Target: Phage-Barnase-EndoU-ColicinE5/D-RelE like nuclease 3 domain-containing protein, from Eubacteriales.

Target sequence: MNSHDNLFPVGIYNSLFNKILSITLPCGKIYQSGGLHKHISNRHPDCLKYLNSIPDIIDSPDYIGINPHEAKSIELVKKYDSNILVGIKLDLSKNYLYVASLYEISDAKVNRRLHGGRLKPFKKC

Starting nanobody, numbered sequentially along the chain: DVQLQESGGGLVQAGGSLRLSCAASGSVLDFVYMGWWRQAPGKEREFVARIGSPGYTKLADSVKGRFTISIDSAENTLALQMNRLKPEDTAVYYCFAYDLGYYWGQGTQVTVSS

All structures and outcomes here are predicted by a model, and none has been measured.

## Round 1: S53G

Binder S53, in CDR2, rests against target F8 and P9 and hydrogen-bonds to the P9 backbone. With S53G, predicted affinity falls, and the starting sequence remains the working design. The model cannot place the variant reliably, perhaps because this design depends on the serine's hydrogen bond.

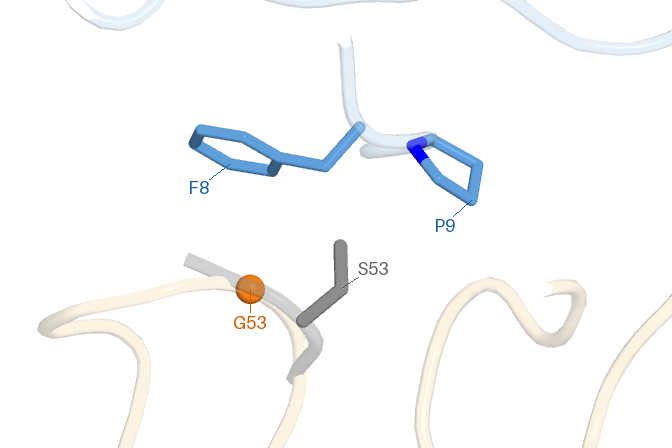
S53G beside target F8 and P9, with the old side chain in gray, the new in orange and target residues in blue. Here and below, any dashes link polar atoms that lie close in one sampled model; only those that persist from model to model count as bonds in the text.

## Round 2: L100F

This edit enlarges binder L100, a CDR3 residue lying against target I12. It is computed to be favorable and enters the working design. F100 keeps the I12 contact and reaches target G28 and K29, suggesting that a broad ring covers this patch more fully.

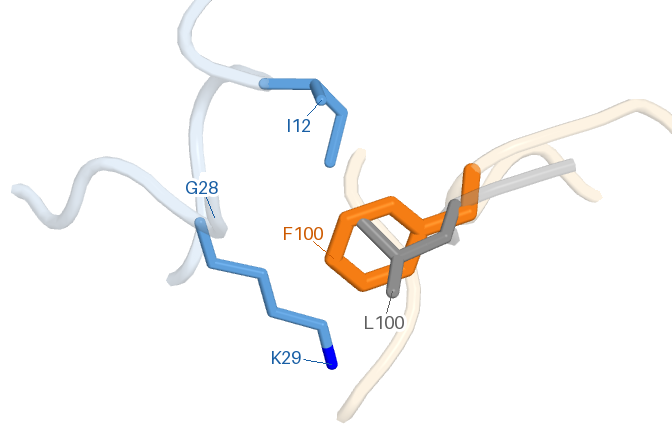
L100F with target I12, G28 and K29.

## Round 3: V32L

In CDR1, binder V32 sits on the target strand at V10, G11 and I12. Leucine here makes a far poorer predicted binder, so valine stays. No dependable pose emerges. Leucine branches farther from the backbone than valine and may fit the strand badly.

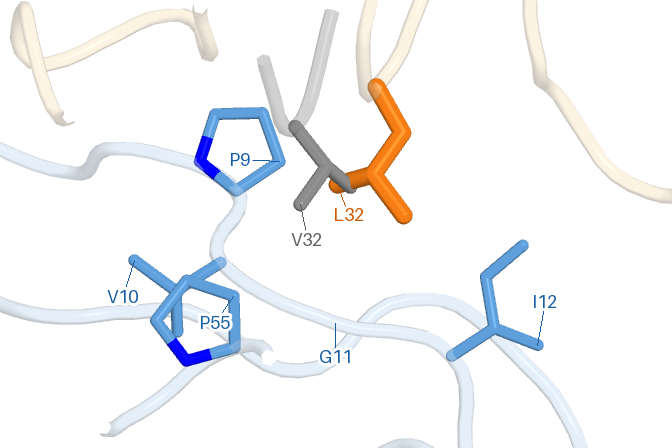
V32L near target P9 to I12 and P55.

## Round 4: T57I/D99N

Binder T57 (CDR2) makes a backbone hydrogen bond to target N52, while binder D99 (CDR3) forms a salt bridge with target K29. The double variant is less likely to bind, by the model, and is set aside. I57 only grazes N52, and N99 only grazes target I12 and K29. Binder Y56 gains contact with target P55, but binder S53 loses its hydrogen bond. The lost polar interactions probably matter, though the two edits cannot be separated.

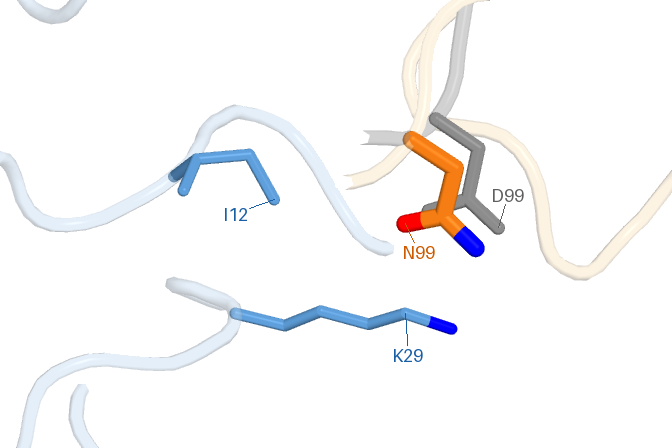
D99N with target I12 and K29.

## Round 5: F100R

Arginine replaces binder F100, whose ring covers target I12, G28 and K29. Predicted affinity falls sharply, and F100 is retained. The model finds no convincing placement, plausibly because a positive charge suits neither nonpolar I12 nor positive K29.

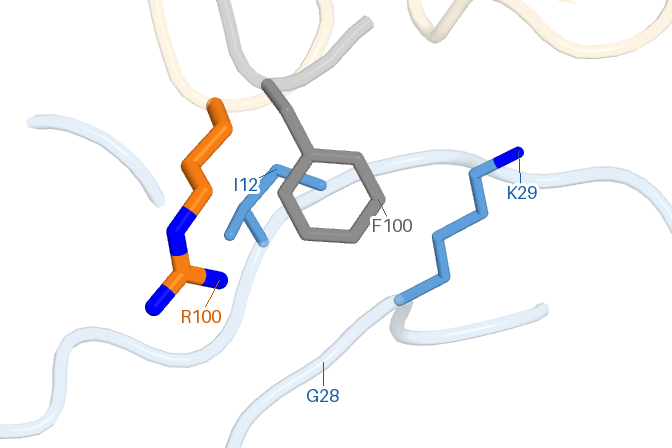
F100R beside target I12, G28 and K29.

## Round 6: D30I/F31L

In the binder's CDR1, D30 makes a backbone hydrogen bond to target K29, and F31 brushes target P9. Changing both is computed to be strongly unfavorable, and neither edit is kept. The resulting pose is uncertain. These modest contacts do not explain so large a loss; the residues may help shape the loop.

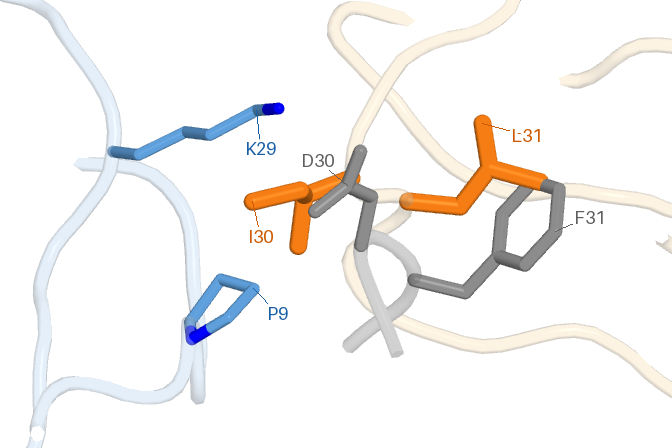
D30I/F31L with target P9 and K29.

## Round 7: R50N

Binder R50, in CDR2, forms a salt bridge with target D56. By the model, the asparagine variant is much less likely to bind, so R50 stays. The complex has no reliable pose, probably because a short, neutral side chain cannot replace the charge pair.

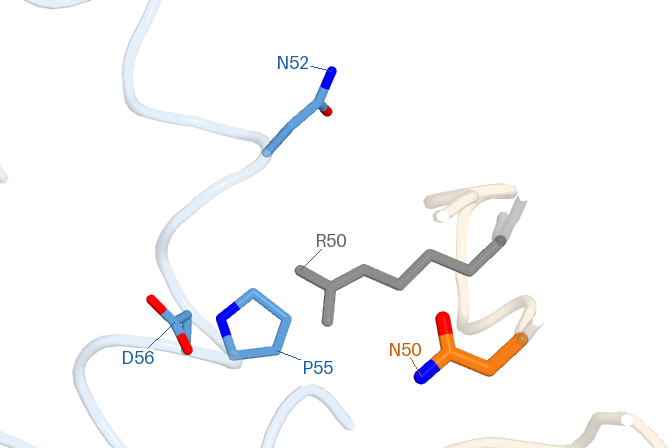
R50N near target N52, P55 and D56.

## Round 8: D99Q

Binder D99, the salt-bridge partner of target K29, now changes alone. The result is a far poorer predicted binder and is dropped. The model cannot settle on a placement. Both neutral amides tried here accompany losses, which suggests that the negative charge matters.

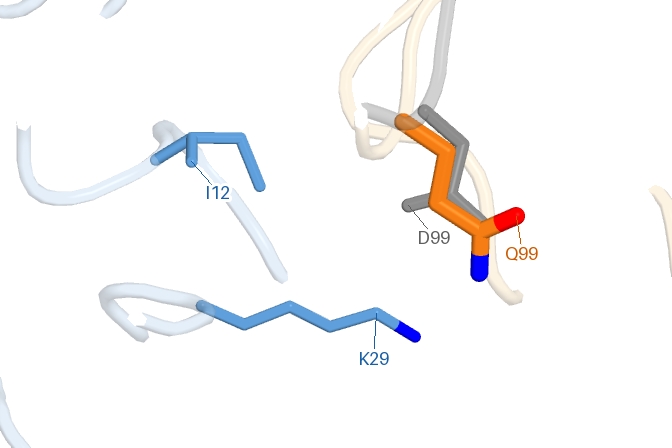
D99Q with target I12 and K29.

## Round 9: V32I

Isoleucine adds one carbon to binder V32, which lies over target V10, G11 and I12. Predicted affinity rises, and V32I joins L100F in the working design. I32 holds those contacts and extends to target P9 and P55. Unlike leucine, it keeps valine's branch next to the backbone, which likely preserves the fit while filling more space.

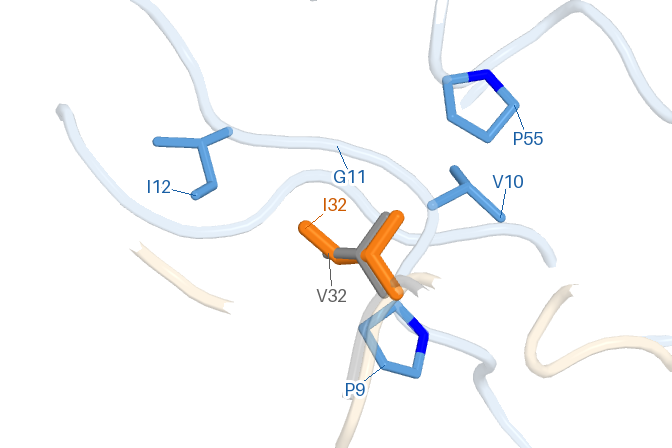
V32I among target P9 to I12 and P55.

## Round 10: S53G/P54L

Binder S53 contacts target F8 and P9 and hydrogen-bonds to the P9 backbone; its neighbor P54 meets target F8, V10 and Q32. The pair of edits is computed to be favorable, and both are carried forward. G53 just skims F8, while L54 lies against F8 and Q32. Binder L29 also reaches F8, and binder Y56 loses its hydrogen bond to Q32.

S53G alone is unfavorable in round 1, so glycine and leucine may together let the loop settle differently. The working design has also changed since then, and P54L is not tested alone.

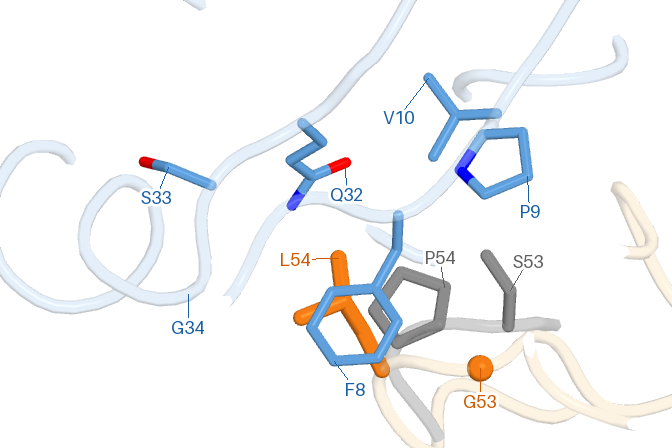
S53G/P54L with target F8, P9, V10 and Q32.

## Round 11: Y98T

Binder Y98, in CDR3, has only glancing contact with target I12 and D59. Threonine makes predicted affinity fall steeply and is not adopted. T98 has no consistent target contact. Binder D99 gains packing against target K29, but binder R50 loses a hydrogen bond to the target N52 backbone, and binder K58 loses its N52 contact and its salt bridge with target D56. A short residue here may shift how the whole binder sits.

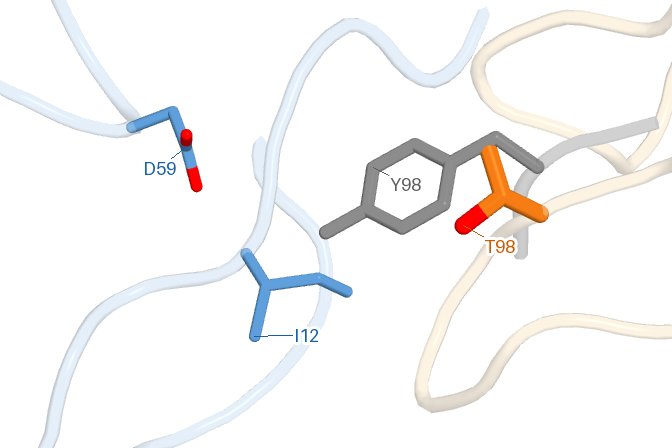
Y98T near target I12 and D59.

## Round 12: L54N/Y56E

In the binder's CDR2, L54 touches target F8 and Q32, and Y56 leans on target H37, L51 and N52. This variant is much less likely to bind, by the model, and the working design is unchanged. N54 still meets F8 and hydrogen-bonds to Q32, while E56 keeps L51 and N52 but not H37. Binder L29 loses its packing against F8, as does binder K58 against N52. The new hydrogen bond apparently cannot make up for the lost nonpolar surface.

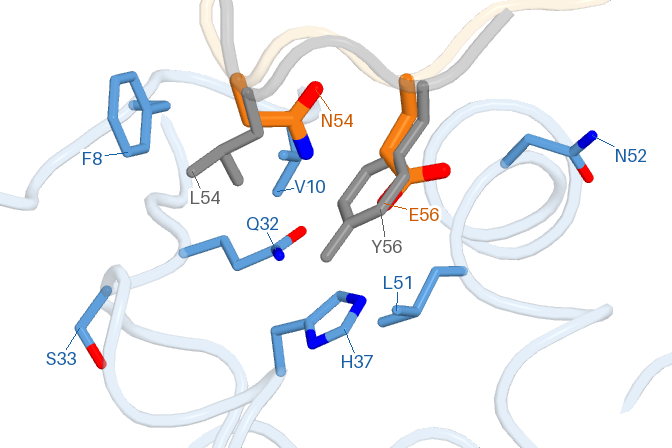
L54N/Y56E with target F8, Q32, H37, L51 and N52.

## Round 13: D30Q/L54T

These edits replace binder D30, with its backbone hydrogen bond to target K29, and binder L54, which contacts target F8 and Q32. They give a poorer predicted binder and are left out. Q30 and T54 preserve those interactions, but binder L29 again loses its hold on F8. Less bulk at 54 or the missing negative charge near K29 could be responsible.

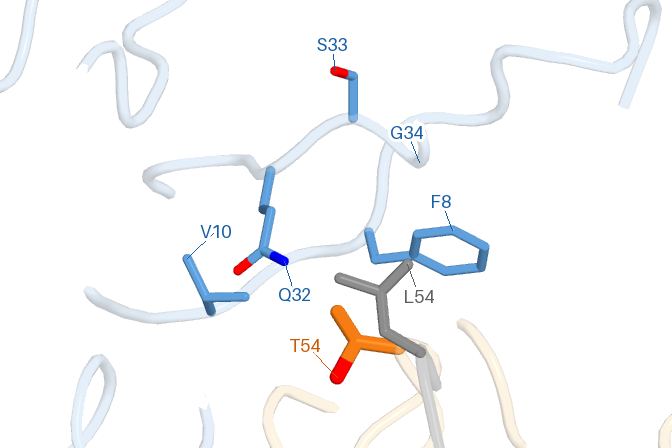
L54T beside target F8, V10 and Q32.

## Round 14: Y33H/Y98K

Binder Y33 (CDR1) rests on target P55, and binder Y98 lightly touches target I12 and D59. The variant is more likely to bind, by the model, and becomes the working design. H33 stays on P55 and K98 only brushes I12, so the contacts do not explain the gain. Lysine may supply length that threonine lacks, or a charge suited to nearby D59, but neither edit is isolated.

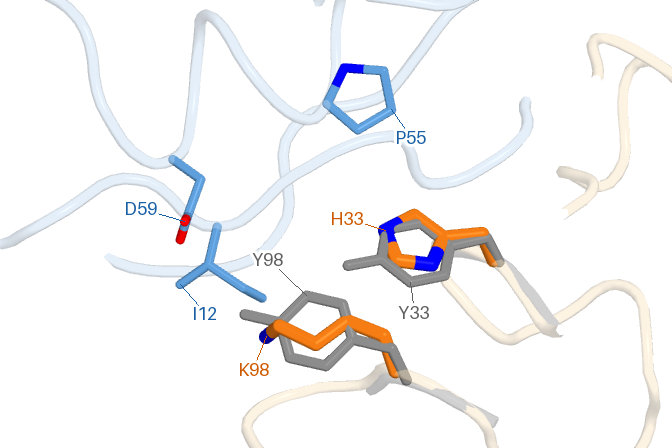
Y33H/Y98K with target I12, P55 and D59.

## Round 15: Y56G

Glycine removes the ring of binder Y56, now lying against target L51 and N52. The edit is computed to be unfavorable, and tyrosine stays. G56 scarcely reaches N52, although binder K58 gains contact with target S53. Lost coverage of the target helix is the likely cost.

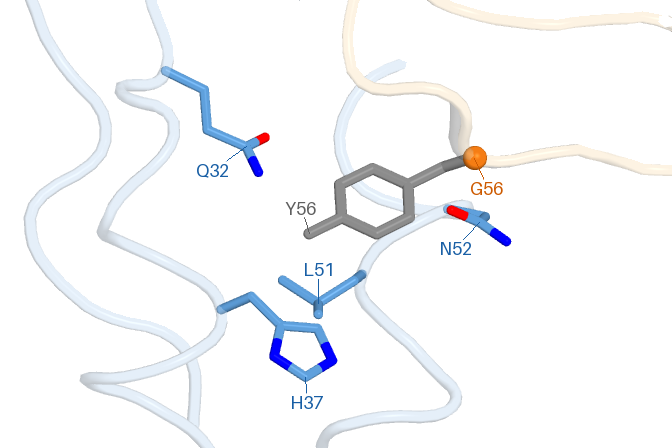
Y56G near target Q32, H37, L51 and N52.

## Round 16: L29S/G53D

In the working design, binder L29 only skims target F8 and P9, and binder G53 grazes F8. With both edits, predicted affinity falls a long way, and neither is kept. No trustworthy pose results. Aspartate may crowd this nonpolar patch or bury a charge there, and serine may weaken the packing of CDR1.

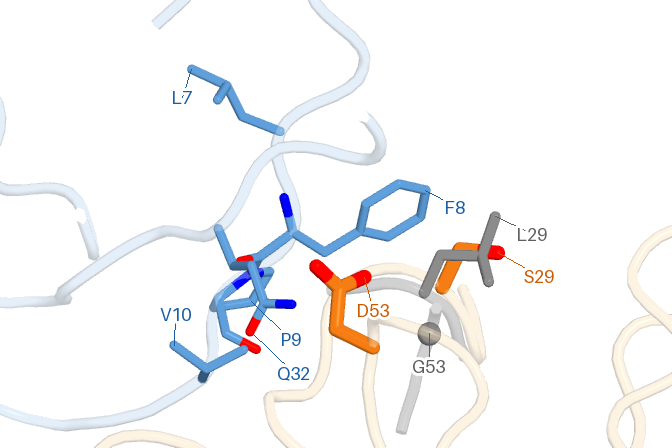
L29S/G53D overlaid on the working design's pose, with target L7 to V10 and Q32.

## The resulting design and what the target favors

The best design carries V32I/Y33H/S53G/P54L/Y98K/L100F. It is a far better predicted binder than the start, with a confidently modelled interface.

Final sequence: DVQLQESGGGLVQAGGSLRLSCAASGSVLDFIHMGWWRQAPGKEREFVARIGGLGYTKLADSVKGRFTISIDSAENTLALQMNRLKPEDTAVYYCFAKDFGYYWGQGTQVTVSS

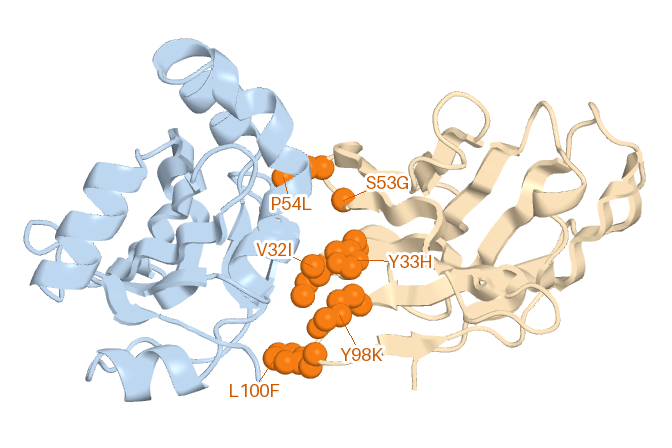
The whole final complex, with the target in pale blue, the binder in pale orange and side chains that differ from the start as orange spheres.

The predictions favor well-fitted nonpolar side chains over the target's strands: isoleucine at binder position 32 against target P9 to I12, and phenylalanine at 100 against target I12 and K29. Leucine at 54, paired with glycine at 53, covers target F8 and Q32. Along the target helix, binder Y56 supplies a ring against L51 and N52, binder H33 meets P55, and binder T57 makes a backbone hydrogen bond to N52.

They also favor matched charges, with binder D99 facing target K29 and binder R50 and K58 facing target D56. Binder position 98 seems to need a long side chain despite having little direct contact.

By the model, the binder edits to avoid are neutral amides at 50 or 99, leucine at 32, arginine at 100, threonine at 98 and glycine at 56. Polar replacements around target F8 and changes to binder D30 also look unfavorable, though that evidence comes only from paired edits.